Designing a minibinder against a fungal P-loop hydrolase

The target was the P-loop containing nucleoside triphosphate hydrolase protein from Cantharellus anzutake.

Target sequence, possibly a single domain of the protein: TKWMRRSNDRPNLHYCVHQMKYSKDSCNDLGFLIPLGLKESDPPPIPFLVYCESRGDAERSANFLRSRVCASLQQKVVWVHSGMSDGHKLKVVNLFKEGKLIGLTSTESLGLGHDLANVTRLVQFGPPDNLNTLTQRFGRAARNPDISAIVVLLVPKDYFEPTRRQREERALRSAESRKRK

Starting minibinder sequence: SLEAIEEFNAEMQELVKAGDGKGAKKVYKKAEKYAQENDIDSDEAMPVILSLILAFAKLFFNGEYTVSFRVRVR

In silico complex, binder last:
Amino acid sequence: TKWMRRSNDRPNLHYCVHQMKYSKDSCNDLGFLIPLGLKESDPPPIPFLVYCESRGDAERSANFLRSRVCASLQQKVVWVHSGMSDGHKLKVVNLFKEGKLIGLTSTESLGLGHDLANVTRLVQFGPPDNLNTLTQRFGRAARNPDISAIVVLLVPKDYFEPTRRQREERALRSAESRKRK
Amino acid sequence: SLEAIEEFNAEMQELVKAGDGKGAKKVYKKAEKYAQENDIDSDEAMPVILSLILAFAKLFFNGEYTVSFRVRVR
Repeated sequence: TKWMRRSNDRPNLHYCVHQMKYSKDSCNDLGFLIPLGLKESDPPPIPFLVYCESRGDAERSANFLRSRVCASLQQKVVWVHSGMSDGHKLKVVNLFKEGKLIGLTSTESLGLGHDLANVTRLVQFGPPDNLNTLTQRFGRAARNPDISAIVVLLVPKDYFEPTRRQREERALRSAESRKRK
Repeated sequence: SLEAIEEFNAEMQELVKAGDGKGAKKVYKKAEKYAQENDIDSDEAMPVILSLILAFAKLFFNGEYTVSFRVRVR
């Protein structure tokens, strides 16, 4: 073992793509983030950040995660989206950066910049509007070589299938090609 | 380097387009091994790595799956 390079000797960032088993609105695929029945006397879970594509998803996911903890811990799972005041968003971001939250769900990048380098659990809940958004969200995670982090994209079962319209168009082009050949 | 990751991604895109699952698995393993054995600048390489991962995942679109890709970050 090389003492001077110990922190850089092993892989420290895990990208995961996971197919959802449950409906998105149920939020059940987020259950791995908090053990059911978490109490103040239990070890705190690893702090997490969940990115959502709608205000409703942010609120539903936070409420689902709150249902897994005792009442006194529920205020440590919070949501943020564009419908909230700038003052509230800043307060929540600061609490998250200080390690005072169990987790945060959000539709926004939150202006965290390099502060995301220490986030070890980051989840994209459902596919983003575009790949650049995912790149920016994931690209900030785990840039501290002394920590290990997992970044997870949760996608519905049909995410990679072409849409009905696209499938119909491909079938038509395929039939026309065979007809001409 | 970024060049190597870009080459892996380009090869992956062609293999997935061709429906070559065995070839795609081989390239995926080579790319991951490279990323584990070489320091990767995640800012530069992230879009390319995500593109590679998502292309590979398309081969499993009707099955239950989890794919992972481990990187040693500089």

All structures and outcomes here came from computation, not from experiment.

The predicted outcome of the first replacement, Pro47Glu, was a large loss of binding to the target. Pro47, in the binder's third helix, had rested against Thr135 in a target helix. With glutamate there, the binder could not be placed reliably on the target. A plausible reading was that this spot suited a compact, nonpolar ring better than a longer, charged side chain, which is costly to pull out of water. The starting sequence remained the working design, the one on which further replacements were made.

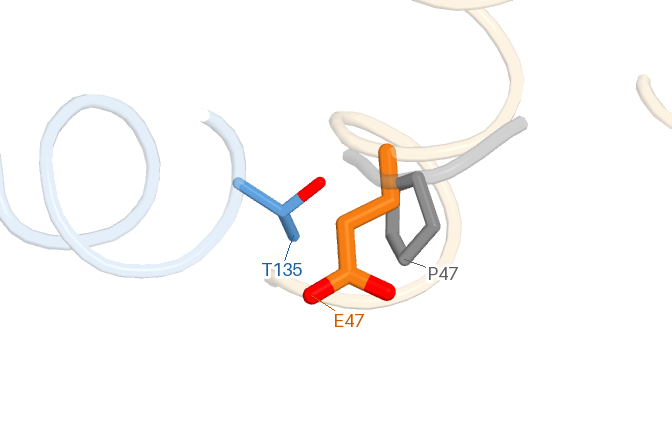
Pro47Glu near target Thr135, overlaid on the earlier pose, with the old side chain in gray, the new one in orange and the target in blue. The close-ups each come from a single predicted structure, whose polar contacts are dashed; only those that persist from model to model count as bonds in the text.

Against the working design, Met46Ile + Phe61Val likely lost on binding, and by a wide margin. Met46, in the third helix, had nestled among target Tyr15, Thr135, Phe138 and Gly139, while Phe61, in the following loop, had lain against target Phe160 and Glu161. No dependable complex emerged for the variant. Isoleucine branches close to the backbone and cannot bend like methionine, and valine lacks the reach of an aromatic ring. Either could have spoiled the fit, and both were dropped.

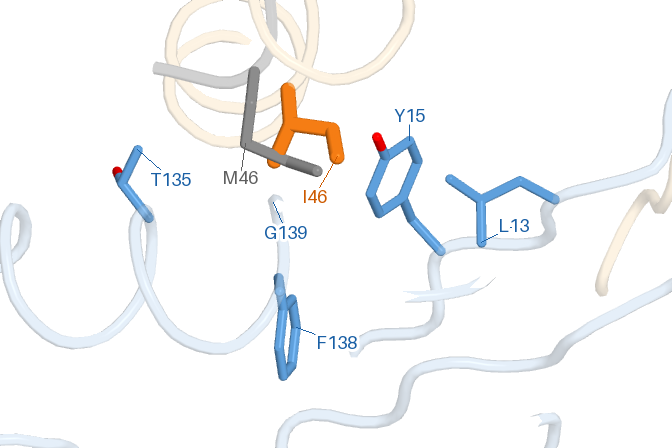
Met46Ile overlaid on the earlier pose, among target Leu13, Tyr15, Thr135, Phe138 and Gly139.

Predicted affinity for the Arg70Gln variant went down. Arg70, in the binder's strand, had leaned on target Pro11 and His14. Glutamine kept the His14 contact and formed a hydrogen bond to target Asn12, but let go of Pro11. Other contacts changed too: binder Val71 lost its backbone hydrogen bond with target Asn12, binder Gln36 left target Pro11, and binder Arg72 parted from target Asp9 and sat near the like charge of target Arg10. A new contact between binder Val73 and target Pro145 apparently did not make up for this, and arginine was retained.

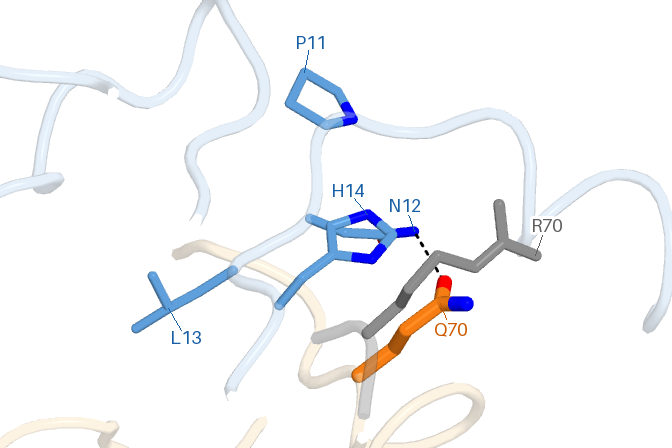
Arg70Gln beside target Pro11, Asn12, Leu13 and His14.

In the predictions, the Tyr65Ser variant looked like a better binder than the working design. Tyr65, in the loop leading into the binder's strand, had engaged the target through a backbone-to-backbone hydrogen bond with Gln19. Serine preserved that bond and added a backbone hydrogen bond to target His18. Binder Phe61 also gained contact with target Gln19, although binder Arg72 lost touch with target Asp9. Removing a bulky ring may have let the loop settle more closely against the target's strand. Ser65 became part of the working design.

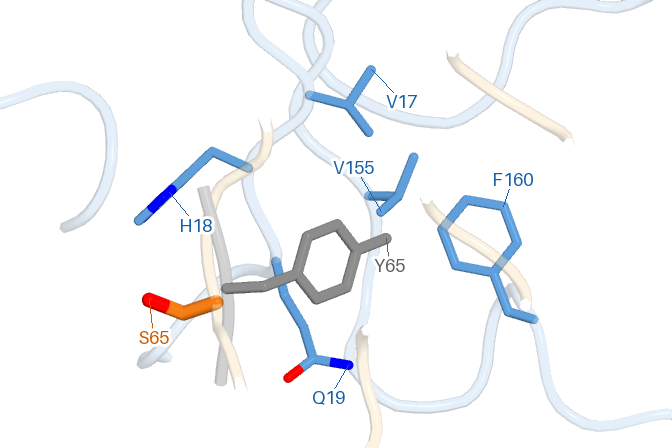
Tyr65Ser with target Val17, His18, Gln19, Val155 and Phe160.

The binder bearing Ser65His + Arg74Ile was predicted to underperform the working design. Histidine made the same backbone hydrogen bonds to target His18 and Gln19 as serine had. At the binder's C-terminus, Arg74 had only grazed target Arg143 and Pro145, and isoleucine grazed Pro145 alone. These small differences did not explain the loss or show which replacement caused it. Neither was kept.

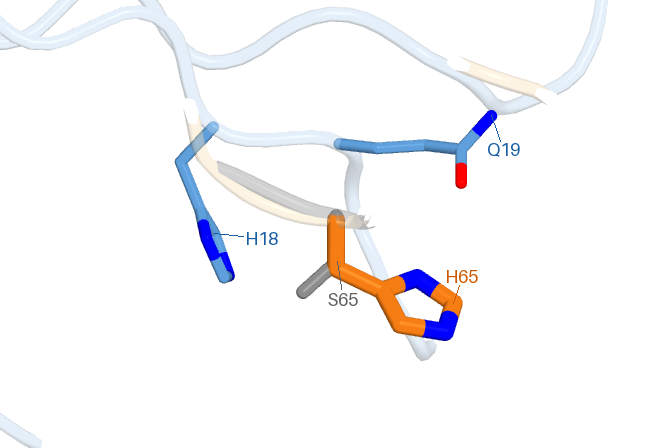
Ser65His next to target His18 and Gln19.

The computed outcome of Lys58Glu + Phe69Tyr was a severe loss of binding. Lys58, in the third helix, had lain against target Phe160, and Phe69, in the strand, had paired its backbone with that of target Tyr15. The variant had no trustworthy placement from which to read new contacts. Glutamate reversed the charge and shortened the nonpolar stretch available to the target's ring, while tyrosine added a hydroxyl that would need room and a partner. Either might have been responsible, and the pair was discarded.

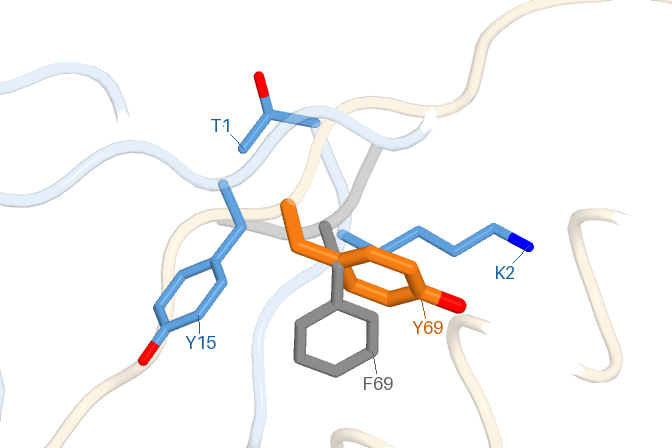
Phe69Tyr with target Thr1, Lys2 and Tyr15.

Set against the working design, Phe61Gln + Phe69His was expected to lose heavily on binding. Binder Phe61 had touched target Gln19 and Phe160, and binder Phe69 had been hydrogen-bonded through its backbone to target Tyr15. Once both phenylalanines became polar, the binding arrangement was uncertain. The loss of hydrophobic surface may have weakened the interface or the binder's own core, though the two replacements could not be judged separately. Both phenylalanines stayed.

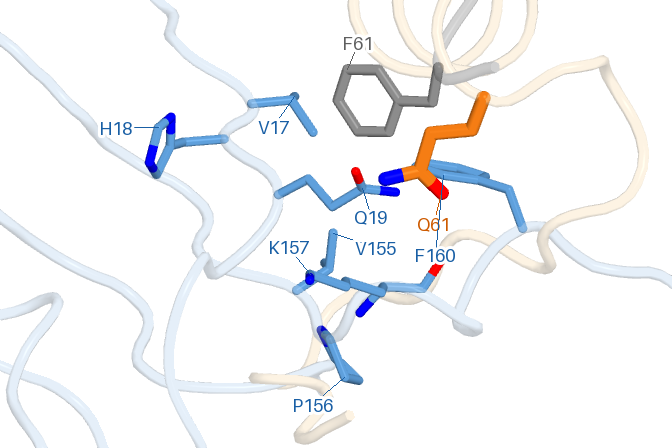
Phe61Gln superimposed on the earlier pose, near target residues including Val17, Gln19, Val155 and Phe160.

Predicted affinity for the Arg72Phe + Val73Glu variant fell sharply. Both positions lay in the binder's tail, just past the strand. In the working design, Arg72 had touched target Arg10 despite their like charges, and Val73 had rested on target Asn12 and Leu13 while pairing its backbone with target Pro11. In the variant, Phe72 lay against Asn12, and Glu73 merely brushed Pro11. Any relief from charge repulsion seemed to be outweighed, perhaps by the loss of valine's hold on the target, although neither replacement was tested alone. The tail was left as it had been.

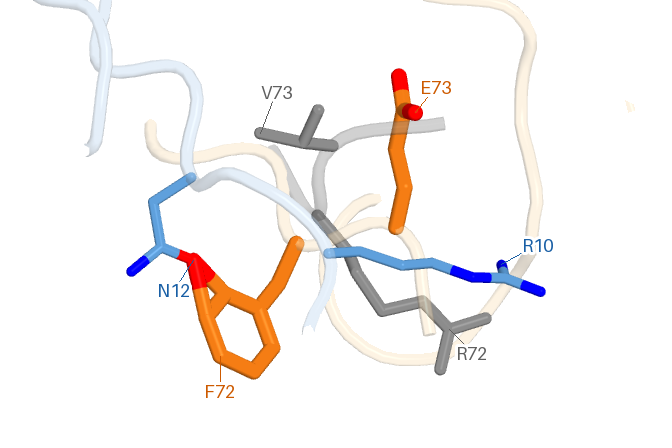
Arg72Phe + Val73Glu near target Arg10 and Asn12, with the earlier binder overlaid on the new pose.

As modelled, the Phe69Leu variant looked like a worse binder than the working design. Leucine maintained the backbone hydrogen bond with target Tyr15, so the contacts offered no direct explanation. Since leucine is also hydrophobic, the result suggested that the size or flat shape of phenylalanine mattered, possibly in supporting the binder's strand. Phe69 was retained.

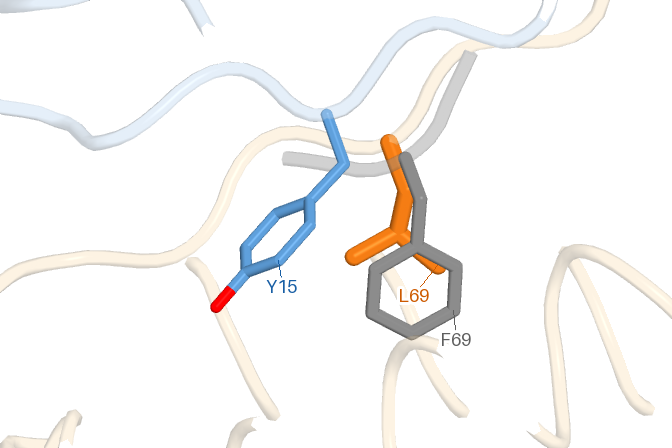
Phe69Leu beside target Tyr15.

The binder bearing Arg70Glu fell far short of the working design in predicted binding. Arg70 had been lying against target Asn12 and His14, and the glutamate variant yielded no convincing complex. Neutral glutamine had already done worse at this position, so the pattern suggested that arginine's long side chain was useful and a negative charge especially unwelcome. Arginine again stayed.

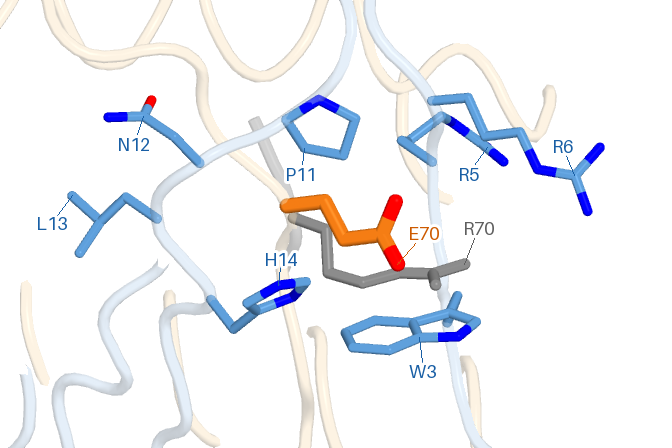
Arg70Glu with target residues including Arg5, Arg6, Pro11, Asn12 and His14.

The outcome of Ala57Ile was a large predicted loss of binding. Ala57, in the third helix, had held its methyl group against target Phe160, whereas the isoleucine variant could not be positioned with any certainty. There was probably too little room for a larger, branched side chain, which is also less favorable in a helix than alanine. The replacement was rejected.

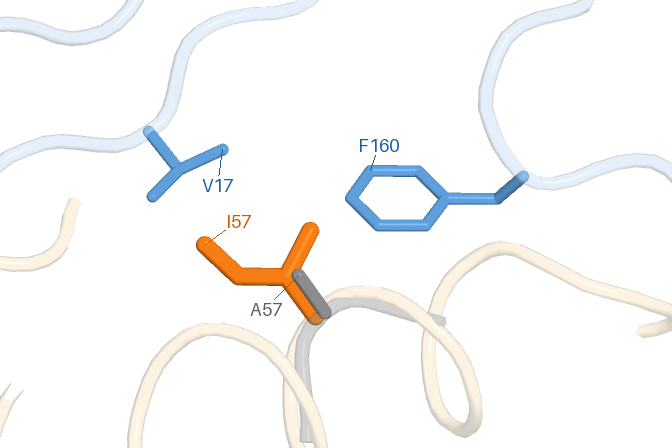
Ala57Ile overlaid on the earlier pose, with target Val17 and Phe160.

Against the working design, Asp43Glu + Lys58Arg likely won on predicted binding. Both replacements lay in the third helix and preserved charge. Asp43 had formed a salt bridge with target Arg143 in the starting model but scarcely reached it in the working design. Glutamate, longer by a methylene group, made that bridge. Arg58 lay against target Phe160, as lysine had. The restored salt bridge was the more visible explanation, but arginine's flat, charged end also suits aromatic neighbors, so the credit could not be assigned. Both replacements joined Ser65 in the working design.

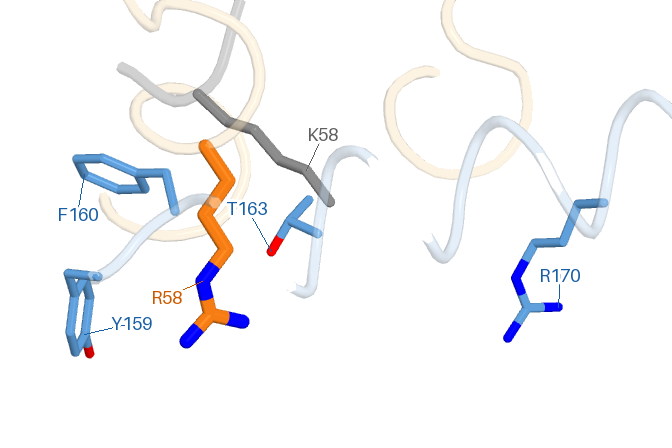
Lys58Arg with target Tyr159, Phe160, Thr163 and Arg170.

Predicted affinity for the Lys29Glu + Pro47Glu variant dropped steeply. Lys29, in the binder's second helix, had made no lasting contact with the target, while Pro47 had still rested on target Thr135. The variant's position on the target was unresolved. Pro47Glu alone had caused a similar loss earlier and was probably enough to account for this one, leaving the effect of Lys29Glu unknown. Neither was carried forward.

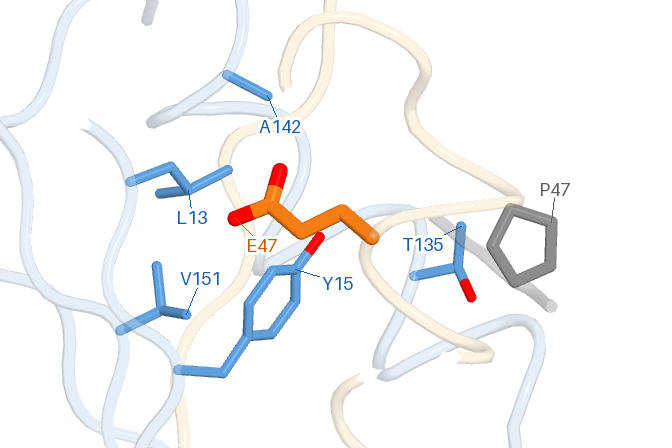
Pro47Glu superimposed on the earlier pose, with target Leu13, Tyr15, Thr135, Ala142 and Val151.

By computation, the Phe60Asn variant looked like neither a better nor a worse binder than the working design. Position 60 lay in the loop after the third helix, and neither side chain engaged the target consistently. That probably explained why such a large chemical change was tolerated right beside binder Phe61, an interface residue. The working design kept Phe60.

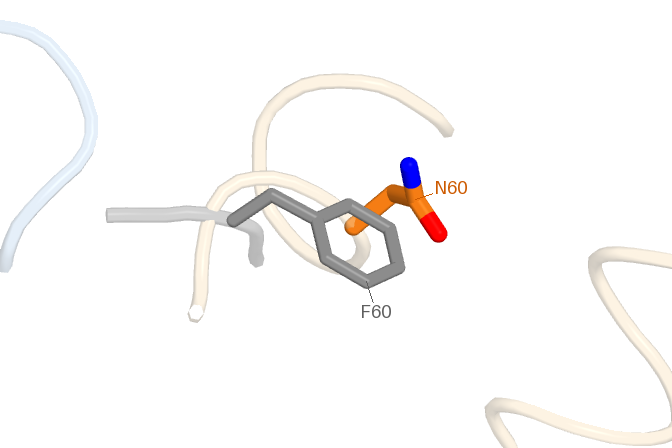
Phe60Asn, with no target residue near enough to be drawn.

The binder bearing Pro47Glu, this time as a lone replacement in the updated working design, was predicted to underperform it badly. Proline had again been in contact with target Thr135, and glutamate again left no credible bound arrangement. The replacements adopted elsewhere had evidently not made this site any more tolerant of glutamate, and Pro47 stayed.

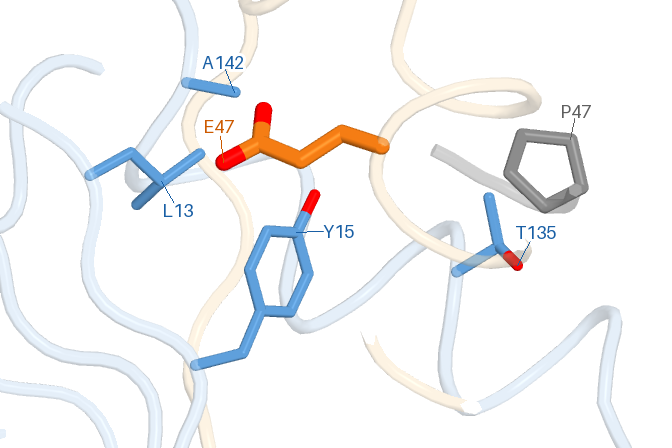
Pro47Glu overlaid on the earlier pose, near target Leu13, Tyr15, Thr135 and Ala142.

The best design overall carried Asp43Glu + Lys58Arg + Tyr65Ser. It was predicted to bind better than the starting design, and its interface was modelled with confidence.

Final sequence: SLEAIEEFNAEMQELVKAGDGKGAKKVYKKAEKYAQENDIDSEEAMPVILSLILAFARLFFNGESTVSFRVRVR

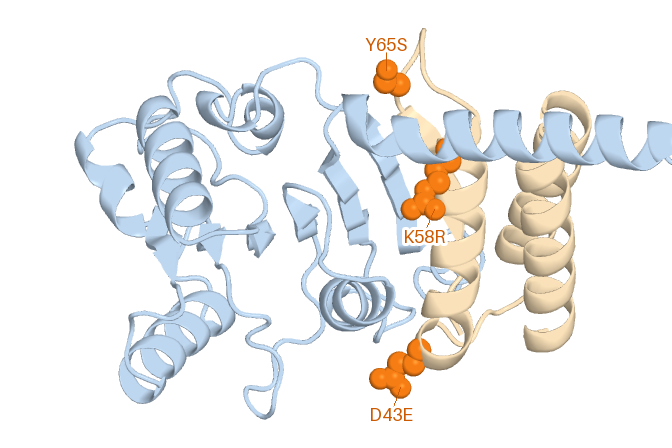
The whole final complex, with the target in pale blue, the binder in pale orange and the side chains from Asp43Glu + Lys58Arg + Tyr65Ser as orange spheres.

Taken together, the predictions favored a binder that laid a closely fitting, largely nonpolar helix on this target. Binder Met46, Pro47, Ile49, Leu50 and Ile53 covered the patch around target Tyr15, Thr135 and Phe138. Target Phe160 was met by a small Ala57, a long, positively charged Arg58 and an aromatic Phe61, while binder Glu43 reached target Arg143. Of these positions, only 47 and 57 were probed alone, so the other preferences rested on paired replacements or on contacts.

The predictions also favored backbone pairing along the target's strand from Asn12 to Gln19, through binder Ser65, Val67, Phe69 and Val71. That stretch did best with a small serine at 65, phenylalanine at 69 and arginine at 70, followed by a nonpolar Val73 against target Leu13. The changes to avoid were glutamate at 47 or 70, glutamine at 70, branched bulk at 57 and leucine at 69. Less certainly, because they were tried only in pairs, the predictions also argued against replacing Met46 or Phe61, putting polar rings at 69, or placing a negative charge at 58 or 73.